# Design review: a nanobody against the transcriptional antiterminator Rof

Target sequence, Rof from Pseudomonadota: MSETPYAPIPCAQHERLEFAALTGQWLEVKIDGQKQRLRPLDVYTREGAEWLRAETDGGEALTLRLDRLVLAEDA

Starting nanobody sequence: EVQLVESGGGLVQPGGSLTLSCAASGSISSILGMAWYRQAPGKKRELVAGIFNGNKLYYMDSVKGRFTISRDNAKNSVYLQMNSLRAEDTAVYYCAAEILGEYEGILYWGQGTLVTVSS

Modelled complex:
């Protein structure tokens, strides 16, 4: 399977994620159409894409490419 | 592929200290960050502390001020200094390393090291 090129997300969503990471806020997002609550820990650029590291409700961390998620308000 | 070897667990009295170590080997150039998780009997595994991209540090609230995570890039190792240990810190501690996949981070896990805090 070939790689899917990263498409940047809207600036407003990027800023929302960054602000939540700075303030420790929990956000509701959709990942592959499924709702999940995440607490952003970091938003960063690496290898030509943007990434979110976040804490899950279960107390584990995950890292996702930003185009894998949608904030609930935009769903 | 990344291999992780933990050490430093053991039995300690409340108020005591331990240092956990985790050495990474294999495809280490792709590691984004390293972290310590713990799992107590009957509980879900939880993120305790991490050092992530850009030397960003994370600590769970209950360990802030007591635990310190650090890394030694020359040895591809991460350490967890645990001070002022309490009975609730008793758990198997797992080292984890994250490597970036195409769409998400992929975690590699060590085998765990037991920490017991008891009188």

The site lay mainly on Rof's strands. In the starting model, the binder's CDR3 loop paired its backbone with Rof Thr63 and Arg65, rested against Arg46, Trp51 and Arg68, and reached the target's N-terminal loop. CDR1 also met Rof Arg46, while CDR2 covered Rof Leu41, Asp42, Tyr44, Arg53 and Glu55. The framework touched the target from Gly59 to Ala61.

All structures and binding outcomes here were computed, not measured. Residues are numbered sequentially along each chain rather than by an antibody scheme. Every mutation was in the binder, and each step started from the best design so far.

## Contact side chains across the three CDRs

With E102D in CDR3, the binder was predicted to bind Rof about equally well. Binder Glu102 had hydrogen-bonded to the backbone of Rof Glu3, whereas the shorter Asp used its own backbone to bond to Rof Arg65. One polar contact apparently stood in for another, and the mutation was not kept.

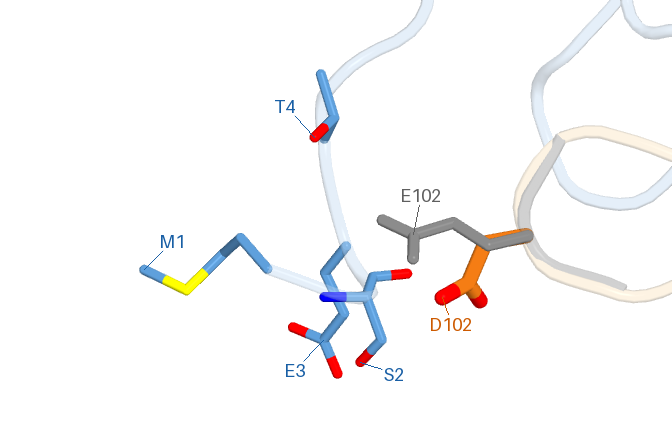
E102D beside Rof Ser2, Glu3 and Thr4, with the old side chain gray, the new one orange and target residues blue. Only one of the repeated predictions is pictured each time, with dashes for its possible hydrogen bonds; a bond that most other predictions lack is treated as absent in the text.

Scoring Y58F in CDR2 suggested essentially unchanged binding. The ring still lay against Rof Leu41, but removing its hydroxyl removed the hydrogen bond to Rof Glu55. That bond seemed to add little, perhaps because water could satisfy the same groups. The binder retained Tyr58.

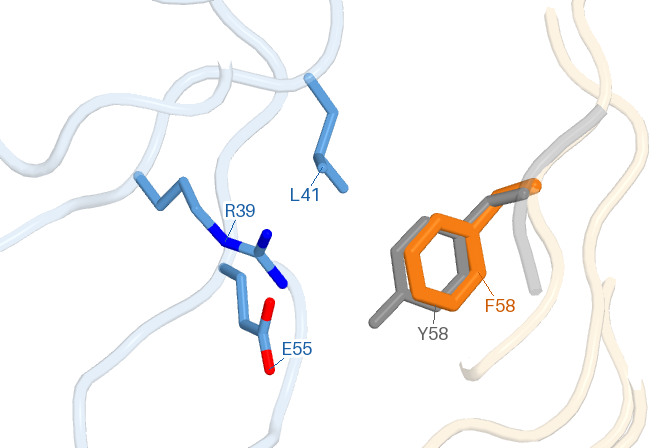
Y58F with Rof Arg39, Leu41 and Glu55.

The predicted outcome for I28T, L32D and Y103I together was a wash, and none was carried forward. Binder position 28 made no lasting contact either way. Binder Asp32 replaced leucine's packing against Rof Arg46 with salt bridges to Arg46 and Arg53 and a hydrogen bond to Tyr44. Binder Ile103 kept the backbone pairing with Rof Arg65 and the contact with Arg68, but lost Thr4 and the packing against Arg65. Gains in one loop may have offset losses in the other.

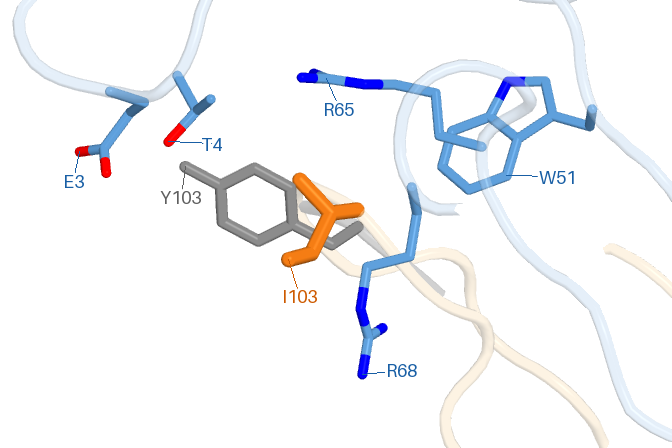
Y103I among Rof Thr4, Trp51, Arg65 and Arg68.

The variant combining N55D, E102D and E104Y was computed to be inconsequential and was set aside. Binder position 55 had no consistent partner before or after, and Asp102 behaved as it had alone. Binder Tyr104 gave up glutamate's salt bridge to Rof Arg68, instead lying against Rof Leu64 and hydrogen-bonding to Rof Asp32.

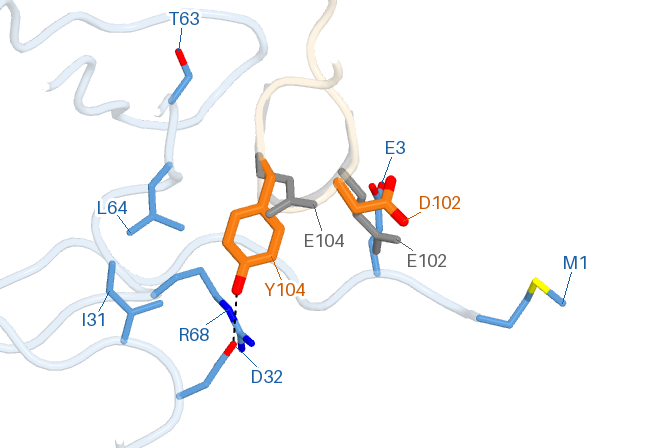
E102D and E104Y with Rof Glu3, Ile31, Asp32, Leu64 and Arg68.

## CDR3 along the target's strands

With Y103P, the binder was expected to bind far worse, and no reliable bound arrangement emerged. Binder Tyr103 had contacted Rof Thr4, Arg65 and Arg68 while pairing its backbone with Arg65. Proline lacks an amide hydrogen and restricts the chain's shape. Since the earlier isoleucine variant had held up, a disrupted backbone was a likelier cause than the missing aromatic ring.

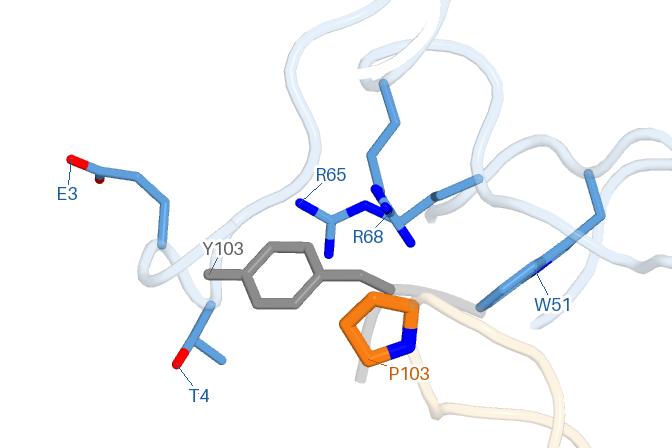
Y103P near Rof Thr4, Arg65 and Arg68.

Scoring G101W suggested much poorer binding. Binder Gly101 had only grazed Rof Trp51, so lost contacts did not explain the result, and the variant could not be placed with confidence. The loop may have needed glycine's backbone freedom, or lacked room for an indole.

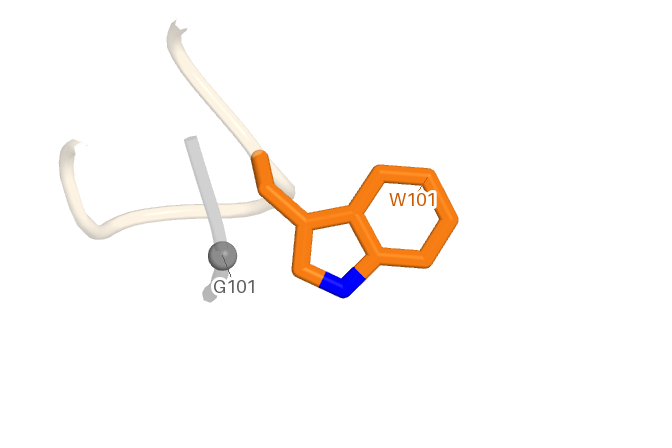
G101W, with no Rof residue close enough to be drawn.

Against the best design so far, the modelled outcome for L32Y, E98Q and E104Y was a large loss. Binder Leu32 had leaned on Rof Arg46, binder Glu98 had hydrogen-bonded to Rof Thr63, and binder Glu104 had paired with Rof Arg68. The variant gave no dependable complex, and this step could not apportion the damage among its mutations.

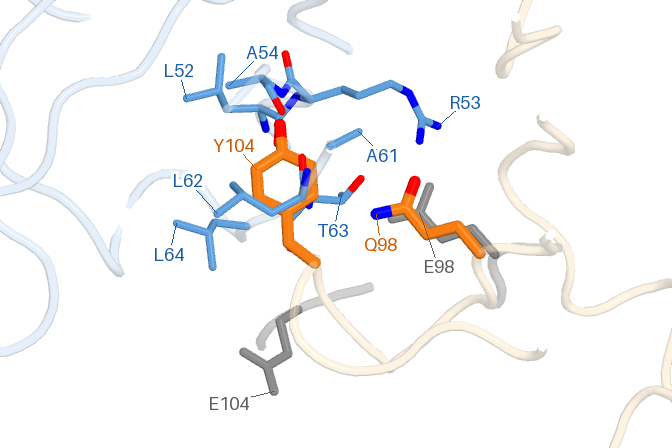
E104Y and E98Q laid onto the earlier design's pose, near Rof Arg53, Leu62, Thr63 and Leu64.

The computed verdict on L100A was detrimental. Binder Leu100 had nestled against Rof Arg46 and Trp51, where the arginine's carbon chain and the indole offer nonpolar surface. Alanine was probably too short to cover it, although the variant's placement was uncertain. The starting sequence remained the best design so far.

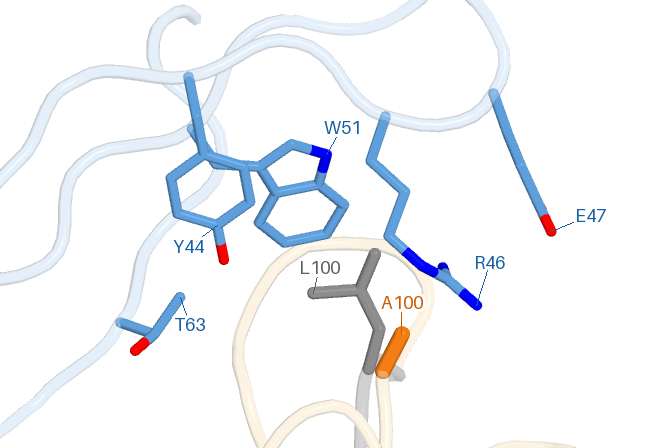
L100A beside Rof Tyr44, Arg46 and Trp51.

## The surface around Rof Arg46 and Arg53

With F52Y in CDR2, the binder was predicted to bind better, and this became the best design so far. Both rings rested against Rof Arg53, and binder Tyr37 lost its hydrogen bond to the backbone of Rof Ala61, so the contacts did not account for the gain. Tyrosine's more polar ring may simply have suited the arginine's charged group better.

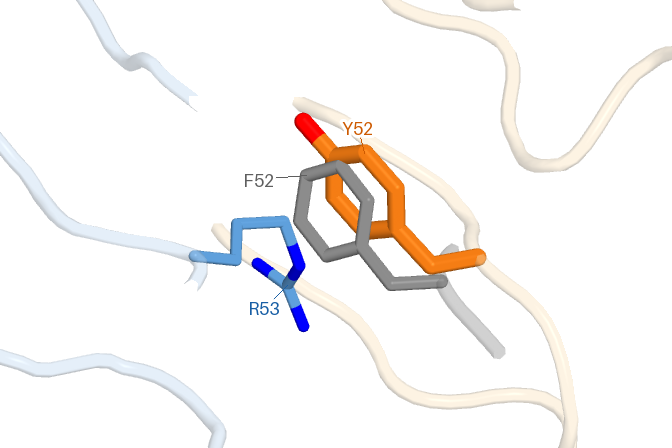
F52Y next to Rof Arg53.

Scoring L32Y on the new Tyr52 design suggested poorer binding, so leucine stayed. The tyrosine lay against Rof Tyr44 instead of Arg46, and binder Tyr37 lost its packing with Rof Glu60. The bulkier residue may have nudged the nanobody enough to loosen that framework contact.

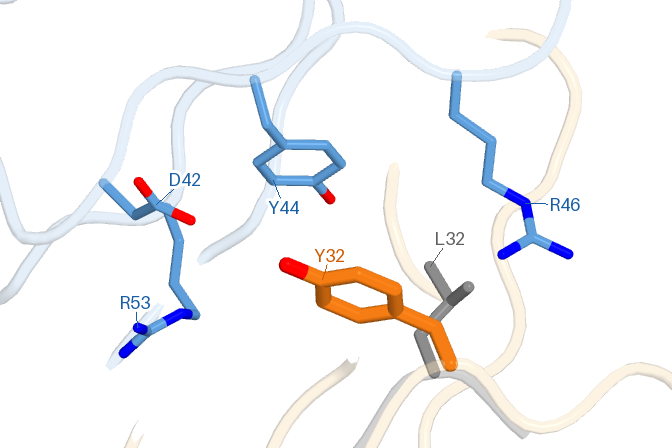
L32Y with Rof Asp42, Tyr44, Arg46 and Arg53.

The predicted outcome for Y52E was a large loss, with no trustworthy model of the complex. Glutamate could in principle pair with Rof Arg53, but it removed the flat face that both phenylalanine and tyrosine had presented to that residue. It may also have been repelled by nearby Rof Asp42.

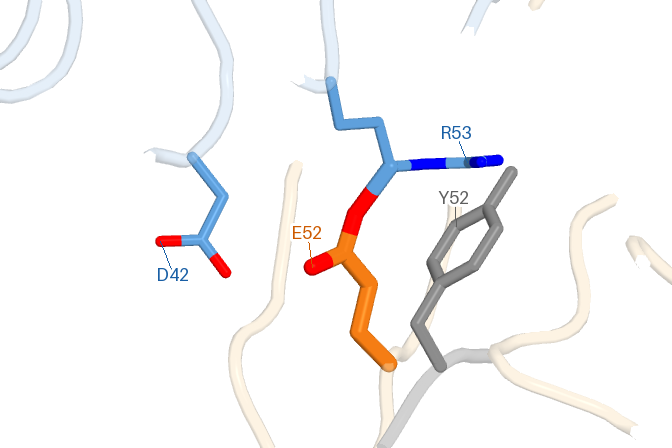
Y52E with Rof Asp42 and Arg53.

The variant carrying E98S, L100F and Y103D was computed to be severely detrimental. It altered the binder residues that had bonded to Rof Thr63, covered Arg46 and Trp51, and lain along Arg65 and Arg68. With so much of CDR3 changed and no convincing bound structure, no single mutation could be blamed.

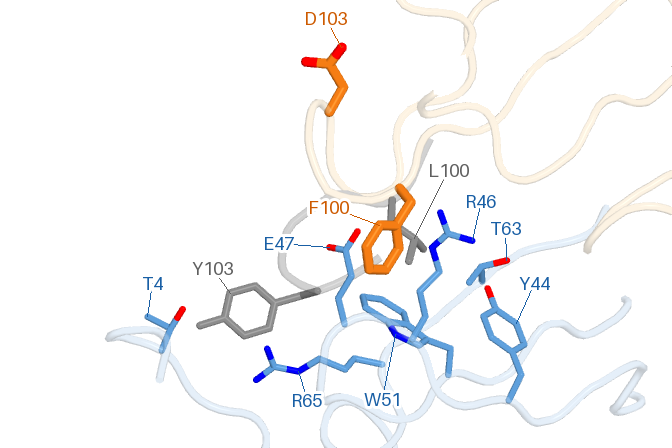
L100F and Y103D laid onto the earlier design's pose, near Rof Thr4, Arg46, Trp51 and Arg65.

With L32V, Y52E and Y58I, the binder was expected to bind far worse. The original side chains had met Rof Arg46, Arg53 and Leu41, respectively, and their replacements could not be positioned reliably. Y52E had caused a large loss alone, so this step said little about the other two. The F52Y design stood.

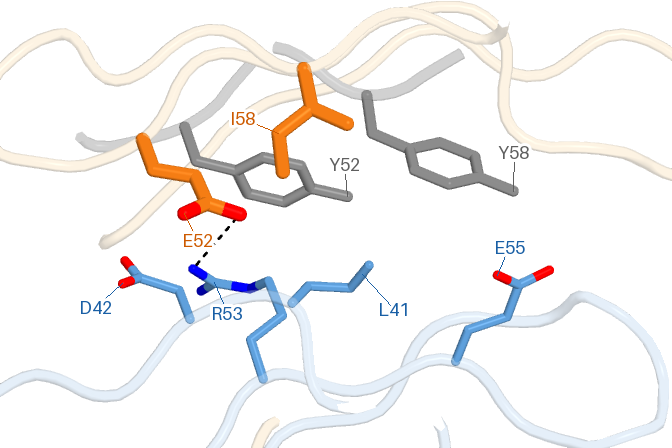
Y52E and Y58I with Rof Leu41, Asp42, Arg53 and Glu55.

## CDR3, CDR1 and the target's N-terminal loop

Scoring E102H suggested better binding, and the mutation joined F52Y in the best design so far. In the preceding model, binder Glu102 had offered only a backbone hydrogen bond to Rof Arg65. Histidine kept it, bonded to Arg65 through its side chain too, settled against Rof Glu3 and hydrogen-bonded to the backbone of Thr4. Binder Tyr103 also gained contacts with Rof Ser2 and Glu3. A polar, largely neutral ring plausibly suited a spot flanked by opposite charges.

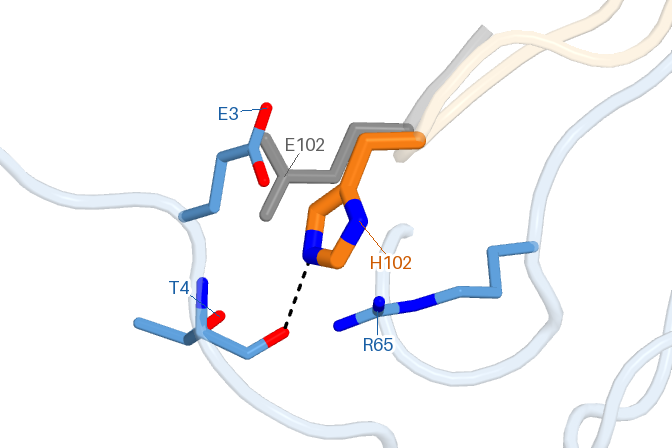
E102H with Rof Glu3, Thr4 and Arg65.

The modelled outcome for I28T, L32Q and E104Y was a gain, and all three were carried forward. Binder position 28 again had no stable contact, while binder Gln32 exchanged packing against Rof Arg46 for a hydrogen bond to it. Binder Tyr104 traded the salt bridge with Rof Arg68 for nonpolar contact with Rof Ile31 and Leu64 and a hydrogen bond to Rof Asp32. Binder His102 lost its backbone bond to Rof Arg65. The credit belonged to the set, as no mutation in it was tried alone.

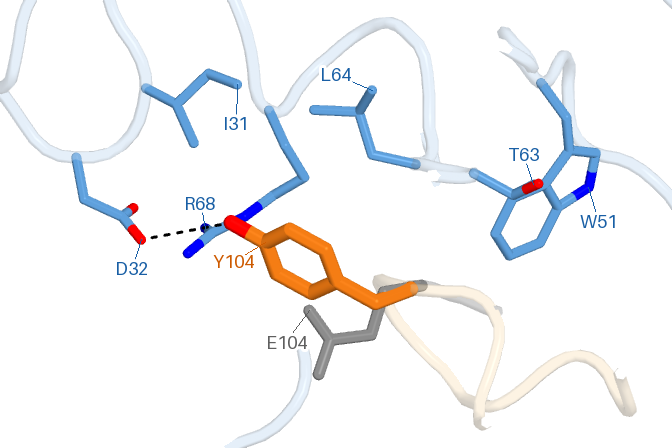
E104Y among Rof Ile31, Asp32, Leu64 and Arg68.

The computed verdict on L100N was strongly detrimental, and the binding arrangement became uncertain. Asparagine is close to leucine in size but would bring a polar amide to Rof Arg46 and Trp51. Together with the alanine result, this implied that binder position 100 needed both reach and nonpolar character.

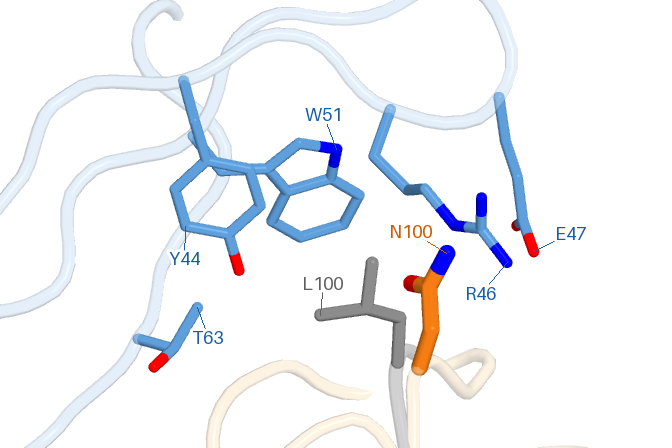
L100N laid onto the earlier design's pose, beside Rof Tyr44, Arg46 and Trp51.

With H102R, the binder was predicted to bind worse. Arginine preserved the contacts with Rof Glu3 and Thr4 and even added a salt bridge to Glu3. However, it lost histidine's hydrogen bond to Rof Arg65 and put a positive charge near that residue, which probably outweighed the new pairing.

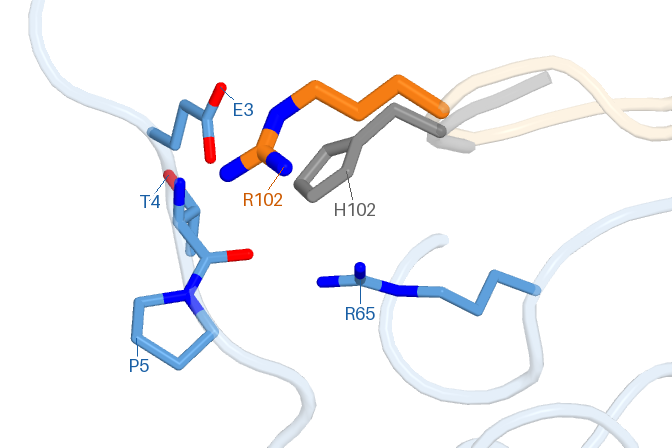
H102R with Rof Glu3, Thr4, Pro5 and Arg65.

Scoring the reversion H102E suggested poorer binding, so histidine stayed. Glutamate only brushed Rof Trp51 and Arg65, losing the packing with Glu3 and the bonds to Thr4 and Arg65, possibly because Glu3 repelled it. Binder Tyr104 gained contact with Rof Leu62, but binder Lys56 lost packing with Rof Asp42, and binder Tyr103 lost its bond to the backbone of Rof Thr4.

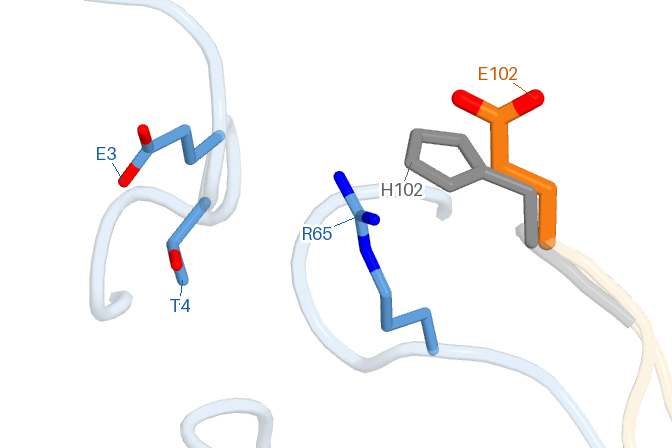
H102E with Rof Glu3, Thr4 and Arg65.

## The whole interface

The best design overall carried I28T, L32Q, F52Y, E102H and E104Y. It was predicted to bind far better than the start, with moderate confidence in the modelled interface.

Final nanobody sequence: EVQLVESGGGLVQPGGSLTLSCAASGSTSSIQGMAWYRQAPGKKRELVAGIYNGNKLYYMDSVKGRFTISRDNAKNSVYLQMNSLRAEDTAVYYCAAEILGHYYGILYWGQGTLVTVSS

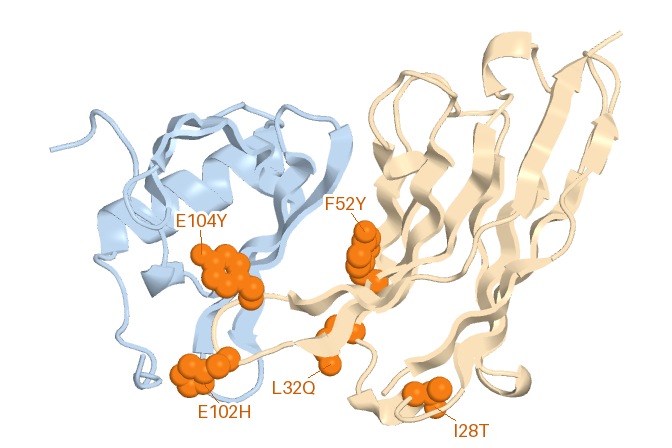
The final complex, with Rof pale blue, the nanobody pale orange and the side chains that differ from the start as orange spheres.

In CDR3, the predictions favored a backbone able to pair with Rof Arg65 and Thr63 through binder positions 103 and 105, with glycine retained at 101. They favored nonpolar leucine at 100 against Rof Arg46 and Trp51, and histidine over glutamate or arginine at 102, between Rof Glu3 and Arg65. In CDR2, they favored an aromatic ring at 52 against Rof Arg53, preferably tyrosine, while the hydroxyl of binder Tyr58 was dispensable.

Binder Gln32 facing Rof Arg46, and binder Tyr104 over Rof Ile31 and Leu64, were favored only as a set with Thr28. Binder Glu98, Lys56 and the framework residues Tyr37, Arg45 and Leu47 also contacted the target, but their individual importance went untested.

The predictions argued against giving the binder proline at 103, tryptophan at 101, a small or polar residue at 100, glutamate at 52 or tyrosine at 32. Although the site was rich in charges, adding an opposite charge was not enough: the favored side chains also suited the shape and chemistry of the neighboring target residues.